The target is a bacterial TfoX N-terminal domain-containing protein.

Target sequence: MPYNENLAKRVRAELESHKAIAEIKMFGGLCFTLRGHMIVGVLKDDLMVRLPKENDEEILKEPCVRPMDFTGRRMRGLYFVRPTGTKTRSALKKWIVRCSAYVARLPPKV

Starting binder: NKFLKKLKKMMKEILDKYKKHPKGEKGAEAYGQYQIMEDIFEGFFENDPEVQKAFEAFEKEFKKLQ

Predicted complex (target, then binder):
């Protein structure tokens, strides 16, 4: 499995109250979208999170956060959170709420 | 350009999937993958003309299928 199914189940449960969530397999993982915007994803055992790129330096100071790159290029605004940062329901929920709040500010897709 | 080649390959795969299965679960997945491509790579490509051309073509081709 290219992504942890139990983590995916936990993410799905935390998003249960949101309408119009879609699950899209991509990048070898599972992406959760809201009205066409990716919120979070699961890749292997990591949570992939989408946050404002202007906060990059502060985000990278947080425990368990690693930068994301694609073909060797930094994707400022996308990050991985290690399993220790999503171990508890409370910790996972905080990440999901934070990403959902950011995505809610983005213009809707079709 | 390794980055551009990978993006174009993903674009082609998404378009081919949507053409074969415009409705149902596979069509919805291809559409979702199309949306993620535009959403995630938006700001990253604004200063690369070759990538912008590729996304313009991708969007035009996808709209023809809708």
């Amino acid at each position: 499995m290219p992504y942890n199914e139990n983590l995916a189940k936990r993410v799905r449960a935390e998003l249960e109250s949101h309408k119009a969530i879609a699950e899209i397999k991509m990048f070898g993982g599972l992406c959760f979208t809201l009205r066409g915007h990716m919120i979070v994803g699961v890749l292997k055992d990591d949570l992939m999170v989408r946050l404002p790129k202007e906060n990059d330096e502060e985000i990278l100071k947080e425990p368990c956060v690693r930068p994301m790159d694609f073909t060797g290029r930094r994707m400022r605004g996308l990050y991985f959170v290690r399993p220790t940062g999503t171990k508890t329901r409370s910790a996972l929920k905080k990440w999901i709420v934070r990403c959902s709040a950011y995505v809610a500010r983005l213009p809707p897709k079709v | 350009n390794k980055f551009l080649k990978k993006l174009k390959k993903m674009m082609k795969e998404i378009l081919d999937k949507y053409k074969k299965h415009p409705k149902g679960e596979k069509g919805a997945e291809a559409y979702g993958q199309y949306q993620i491509m535009e959403d995630i790579f938006e700001g990253f490509f604004e200063n690369d003309p070759e990538v912008q051309k590729a996304f313009e073509a991708f969007e035009k081709e996808f709209k023809k299928l809708q």

All structures and binding changes described here are computed predictions, not measurements.

Q: How do K6->I, M10->K and E38->D affect the binder's recognition of the target?

A: Predicted recognition suffers, so the starting binder remains the working design. In helix 1, position 6 lets go of target F70 and T71, and position 10 trades target F27 and F70 for M26. Losing these aromatic partners probably outweighs the new salt bridge from D38 to target K109.

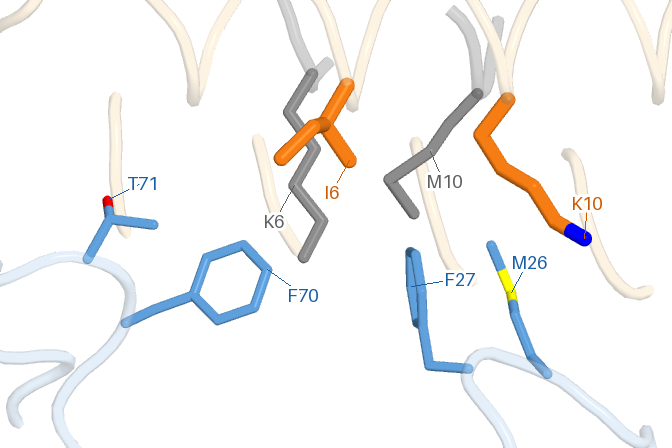
M10->K and K6->I near target M26, F27, F70 and T71, with old side chains gray, new ones orange and target residues blue. Each close-up shows one of several predicted models, with close polar atoms joined by dashes; the text goes by what most predictions agree on, which may be fewer bonds.

Q: How does the variant with E29->Q and I40->M fare against the working design?

A: It is predicted to fare better, and both helix 2 mutations are carried forward. E29 only grazed the target, whereas Q29, whose amide can donate hydrogen bonds, reaches the backbone of target E23 and K25. The longer, flexible M40 leaves target L78 for F27 and M75. Either change could explain the gain.

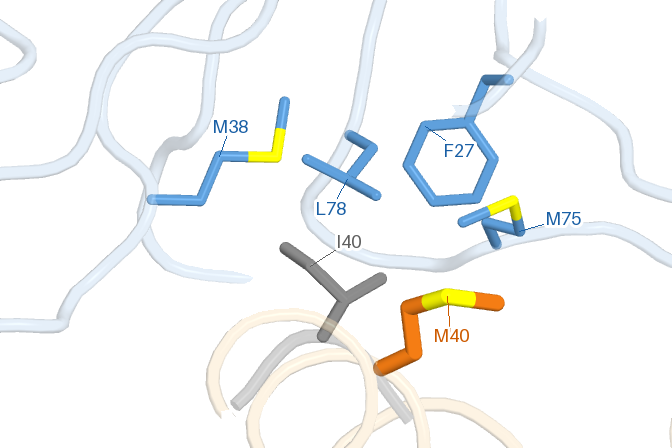
I40->M near target F27, M38, M75 and L78.

Q: Do M37->L, G43->S and F44->L leave binding intact?

A: Yes, predicted binding is essentially untouched, and the working design stays. L37 rests on target M26 as methionine did, and S43 only skirts the target. L44 loses target R73 and R74 but keeps M75, which may be enough.

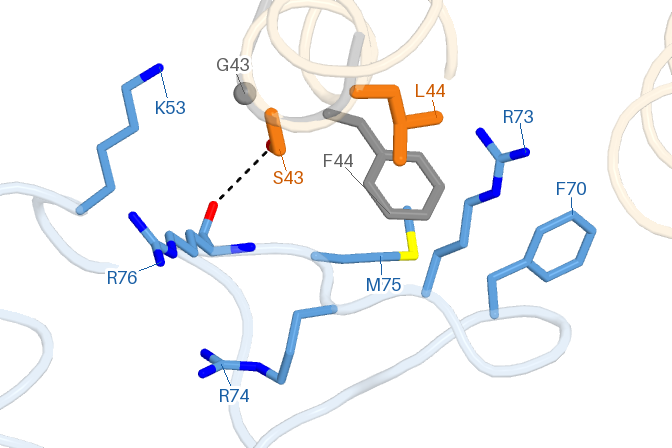
F44->L and G43->S near target K53, R73, M75 and R76.

Q: What do M37->L and N47->E do to recognition?

A: Modelled recognition looks much the same, and neither is kept. L37 again preserves the contact with target M26. Loop position 47, previously without a steady partner, forms a salt bridge to target R76, perhaps too exposed to add much.

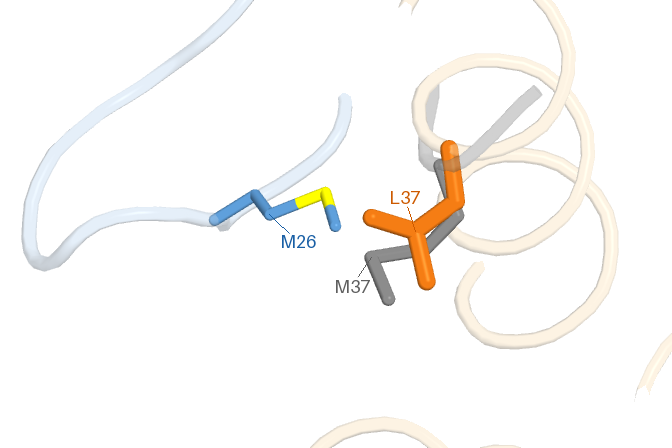
M37->L beside target M26.

Q: How does the variant with K6->L, L7->V and F44->D compare?

A: It fares about equally in the prediction and is not adopted. Position 6 shifts from target T71 to F70 while position 7 releases F70. D44 swaps contact with target R73, R74 and M75 for salt bridges to K53 and R76, suggesting that this basic patch also accepts an acid.

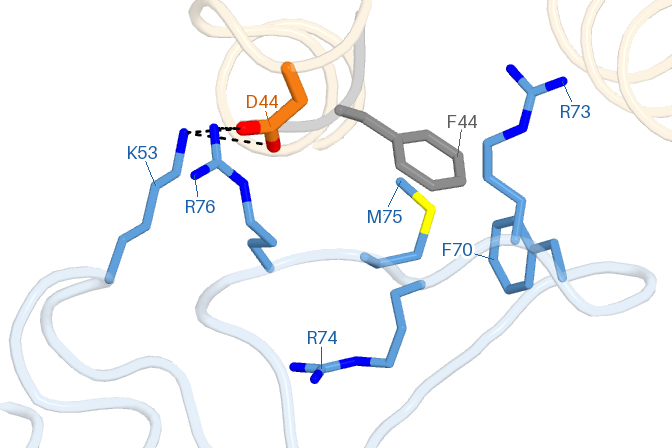
F44->D near target K53, R73, R74, M75 and R76.

Q: Is binding preserved with Q33->W, I36->V and D39->L?

A: No, predicted binding is severely impaired. The variant cannot be placed reliably, so its contacts are unknown. In the working design, Q33 bonds to the backbone of target K25, I36 fills a largely hydrophobic patch, and D39 pairs with target R50 and K109. Disrupting any of these could be responsible.

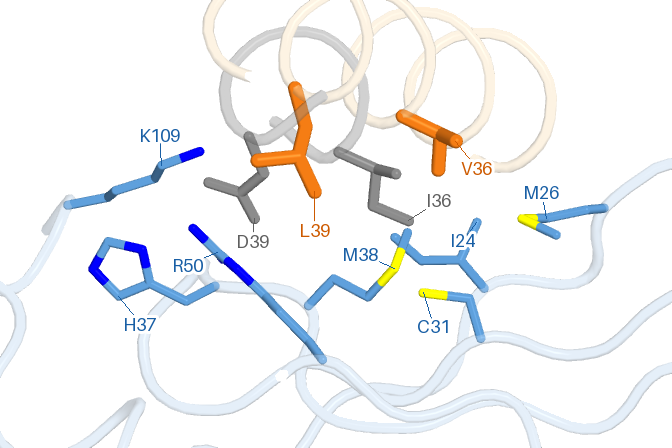
I36->V and D39->L with target I24, M26, M38, R50 and K109.

Q: What is the effect of M10->Y, A28->T and G32->T on recognition?

A: Computed recognition suffers badly. Y10 keeps target F70 and adds F27, while T28 loses a faint contact with target I24. T32 presses on I24, which glycine only brushed, and binder Q29 loses both hydrogen bonds to the target backbone. Bulk at position 32 may prop helix 2 away from that strand.

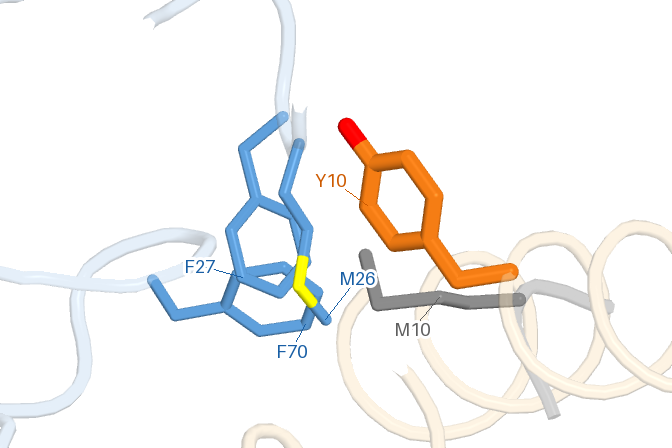
M10->Y near target M26, F27 and F70.

Q: How does the binder fare with F3->T, Q29->E and Q35->L?

A: It is predicted to fare about equally, so the working design stands. T3 retains target F70 and R73 and adds a hydrogen bond to T71. E29 gives up its bonds to the target backbone, and L35 loses target G36 but keeps K109. Gains and losses may cancel.

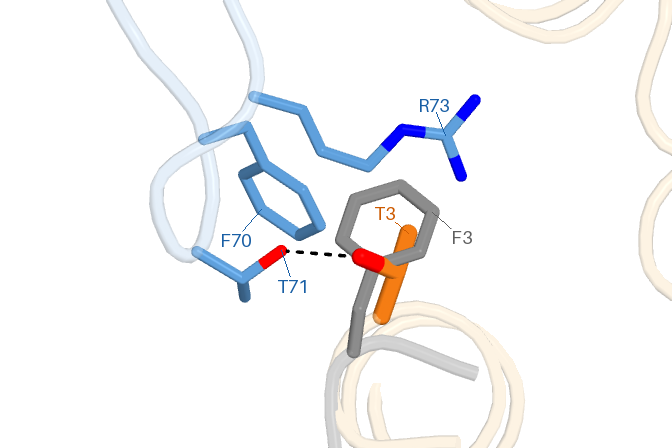
F3->T near target F70, T71 and R73.

Q: Do I36->A and M37->N leave binding intact?

A: No, they sharply impair modelled binding. I36 touched target I24, M26, F27, C31, T33 and M38, of which the small alanine reaches only M26. Polar N37 hardly meets target M26, where methionine sat. Helix 2 has probably lost much of its hydrophobic grip.

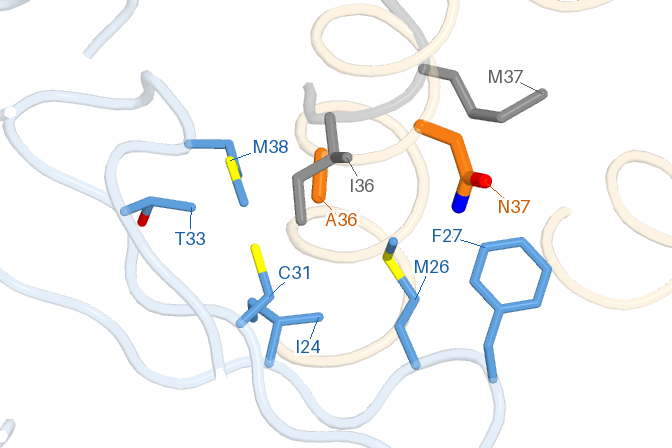
I36->A and M37->N near target I24, M26, F27, C31, T33 and M38.

Q: How does recognition respond to A28->V and G32->I?

A: It is predicted to suffer greatly. V28 has no lasting contact, and I32 lies against target I24. Binder I36 loses I24, and binder Q29 loses its bonds to the target backbone. This again suggests crowding at position 32, though position 28 also changes.

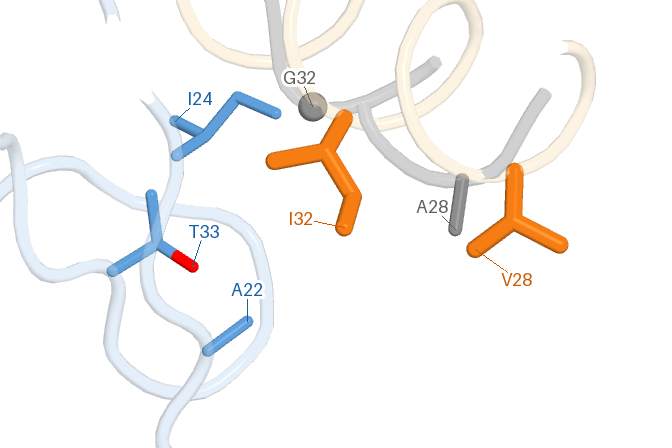
G32->I and A28->V near target A22, I24 and T33.

Q: How does the variant with F3->Q, G32->M and E38->Y fare?

A: It fares far worse in the prediction, with no dependable bound structure. The mutations put at risk F3's contact with target F70 and R73, the close approach of G32 to target I24, and E38's salt bridge to target K109. Their effects cannot be separated.

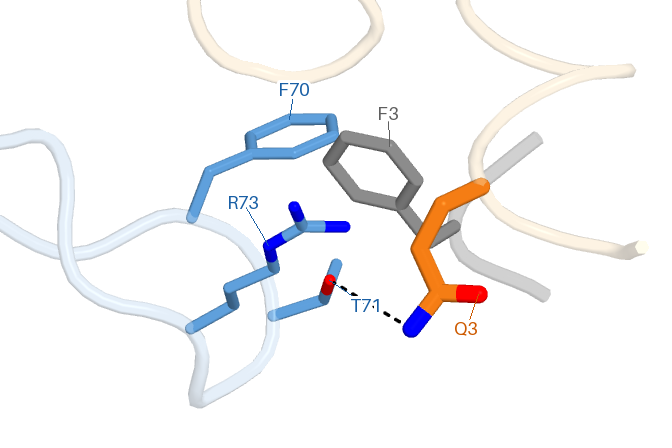
F3->Q with target F70, T71 and R73.

Q: Is binding preserved with F3->E, L7->I and Q29->E?

A: No, predicted binding is impaired. E3 leaves target F70, gaining a hydrogen bond to T71 and a salt bridge to R73, while I7 stays on F70. E29 forfeits its bonds to the target backbone. That reversal was tolerated alongside F3->T and Q35->L, so its companions here may compensate less well.

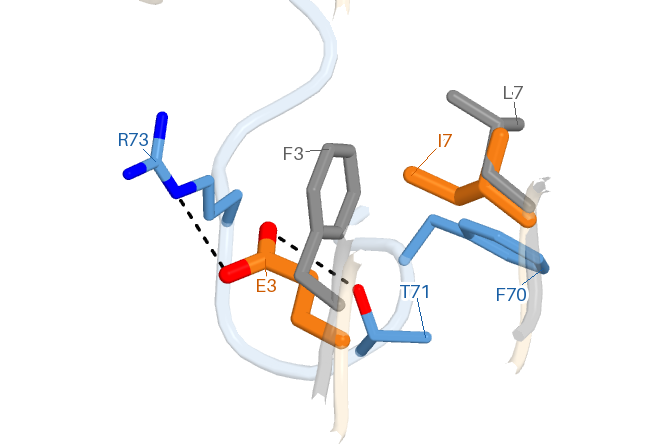
F3->E and L7->I near target F70, T71 and R73.

Q: What do N1->W, M10->W and E42->W do to recognition?

A: Modelled recognition suffers heavily. W1 settles on target R73, W10 adds target M26 and F27 to F70, and W42 loses a glancing contact with target K53. These contacts do not explain the drop, although the large rings may fit poorly.

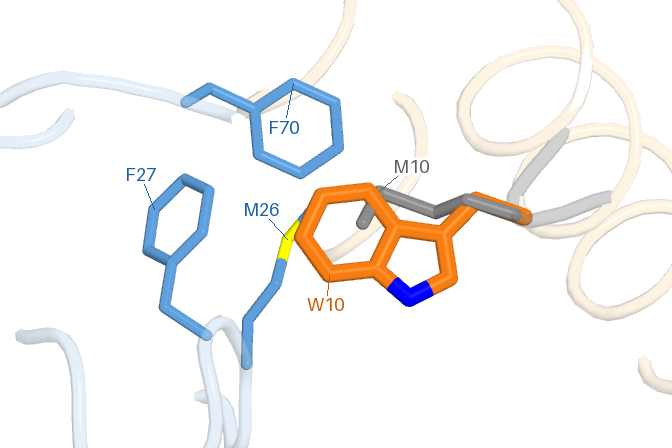
M10->W near target M26, F27 and F70.

Q: How does the variant with F3->L, A28->G and G32->P compare?

A: It is predicted to fare far worse. L3 keeps target F70 and R73, G28 loses touch with the target, and P32 meets target I24 while binder I36 loses target M38. Besides possible crowding, both glycine and proline tend to destabilise a helix.

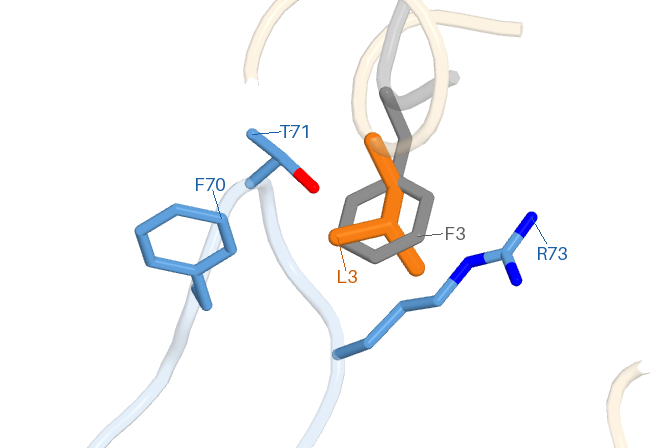
F3->L near target F70, T71 and R73.

Q: Do I14->Y and D39->Y leave binding intact?

A: No, computed binding falls steeply, and the binder's placement is uncertain. I14 only grazed target M26, whereas D39 bonded to the backbone of target M38 and paired with R50 and K109. Tyrosine lacks the charge for those salt bridges, making position 39 the likelier cause.

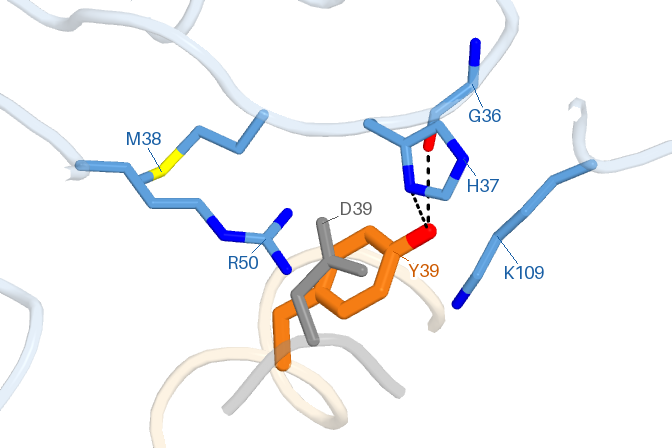
D39->Y with target H37, M38, R50 and K109.

Q: How do N1->G and F3->Y affect recognition?

A: Predicted recognition is essentially unchanged, and neither is retained. Position 1 had little contact to lose. Y3 leaves target F70 but adds a hydrogen bond to R73, possibly an even trade.

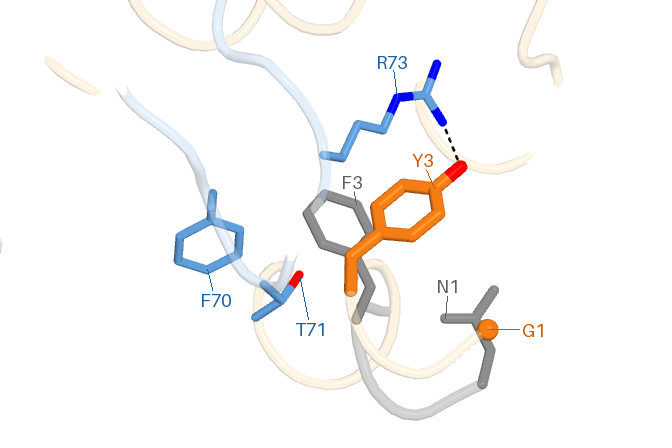
F3->Y and N1->G near target F70, T71 and R73.

Q: How does the binder fare with F3->T, K12->R and G43->S?

A: It is predicted to fare better and becomes the working design. T3 keeps target F70 and R73 and hydrogen-bonds to T71 and R73. S43 bonds to target R50 and, through backbone, to K53, where glycine made little contact. R12 has no steady partner. Both hydroxyl mutations appeared separately in variants that brought no gain, so the combination may matter.

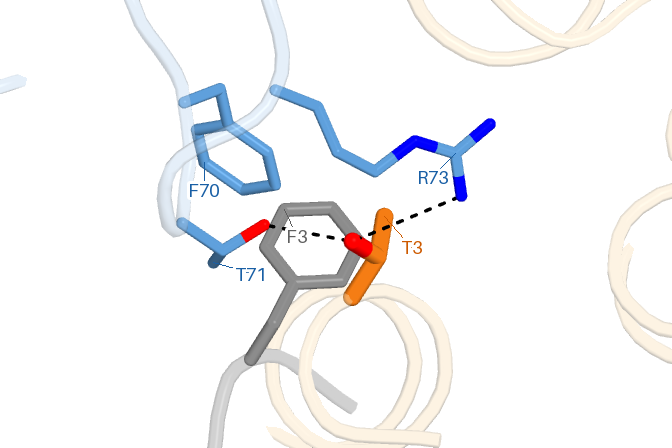
F3->T near target F70, T71 and R73.

Q: Is binding preserved with M37->L and V51->I?

A: Yes, modelled binding is essentially untouched, and neither is kept. L37 stands in for methionine on target M26. In helix 3, I51 just reaches target R73, while elsewhere binder M40 loses target M75.

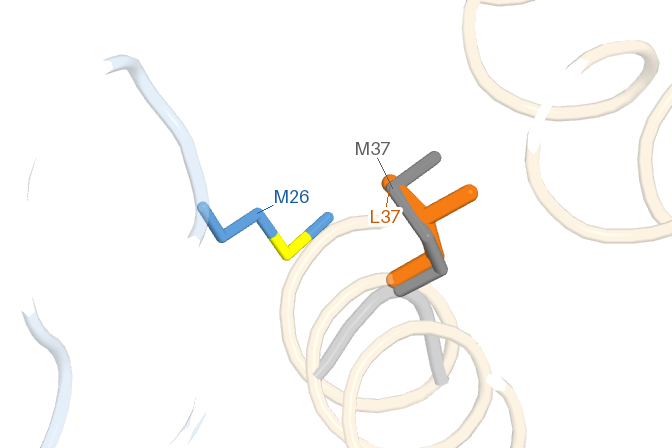
M37->L beside target M26.

The best design overall, predicted to bind better than the start, carries F3->T, K12->R, E29->Q, I40->M and G43->S: NKTLKKLKKMMREILDKYKKHPKGEKGAQAYGQYQIMEDMFESFFENDPEVQKAFEAFEKEFKKLQ

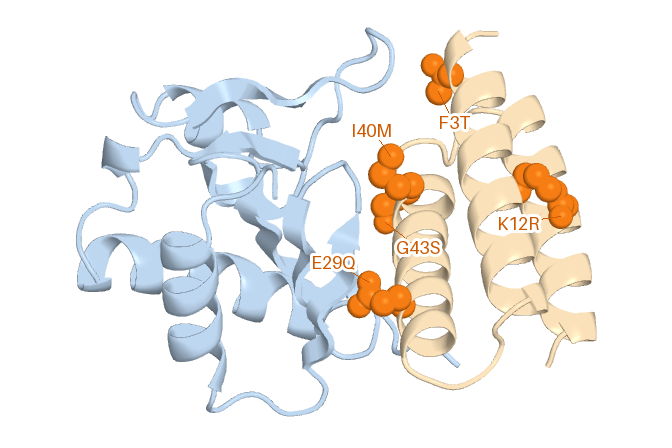
The final complex, with the target pale blue, the binder pale orange and side chains that differ from the start as orange spheres.

Against this target, the predictions favor an interface built on binder helix 2. It wants a substantial hydrophobic side chain at 36 for the patch around target M26 and F27, methionine or leucine at 37, and aspartate at 39 for target R50 and K109. Binder glutamines at 29 and 33 suit the target's strand backbone, while binder M40 and S43 each belong to an improved variant. In helix 1, threonine at 3 and methionine at 10 suit the surface around target F70. Binder position 44 is more forgiving.

The predictions disfavor replacing binder G32, shrinking I36, removing D39's charge, or putting lysine or a large aromatic at 10, although each warning rests on variants with several mutations.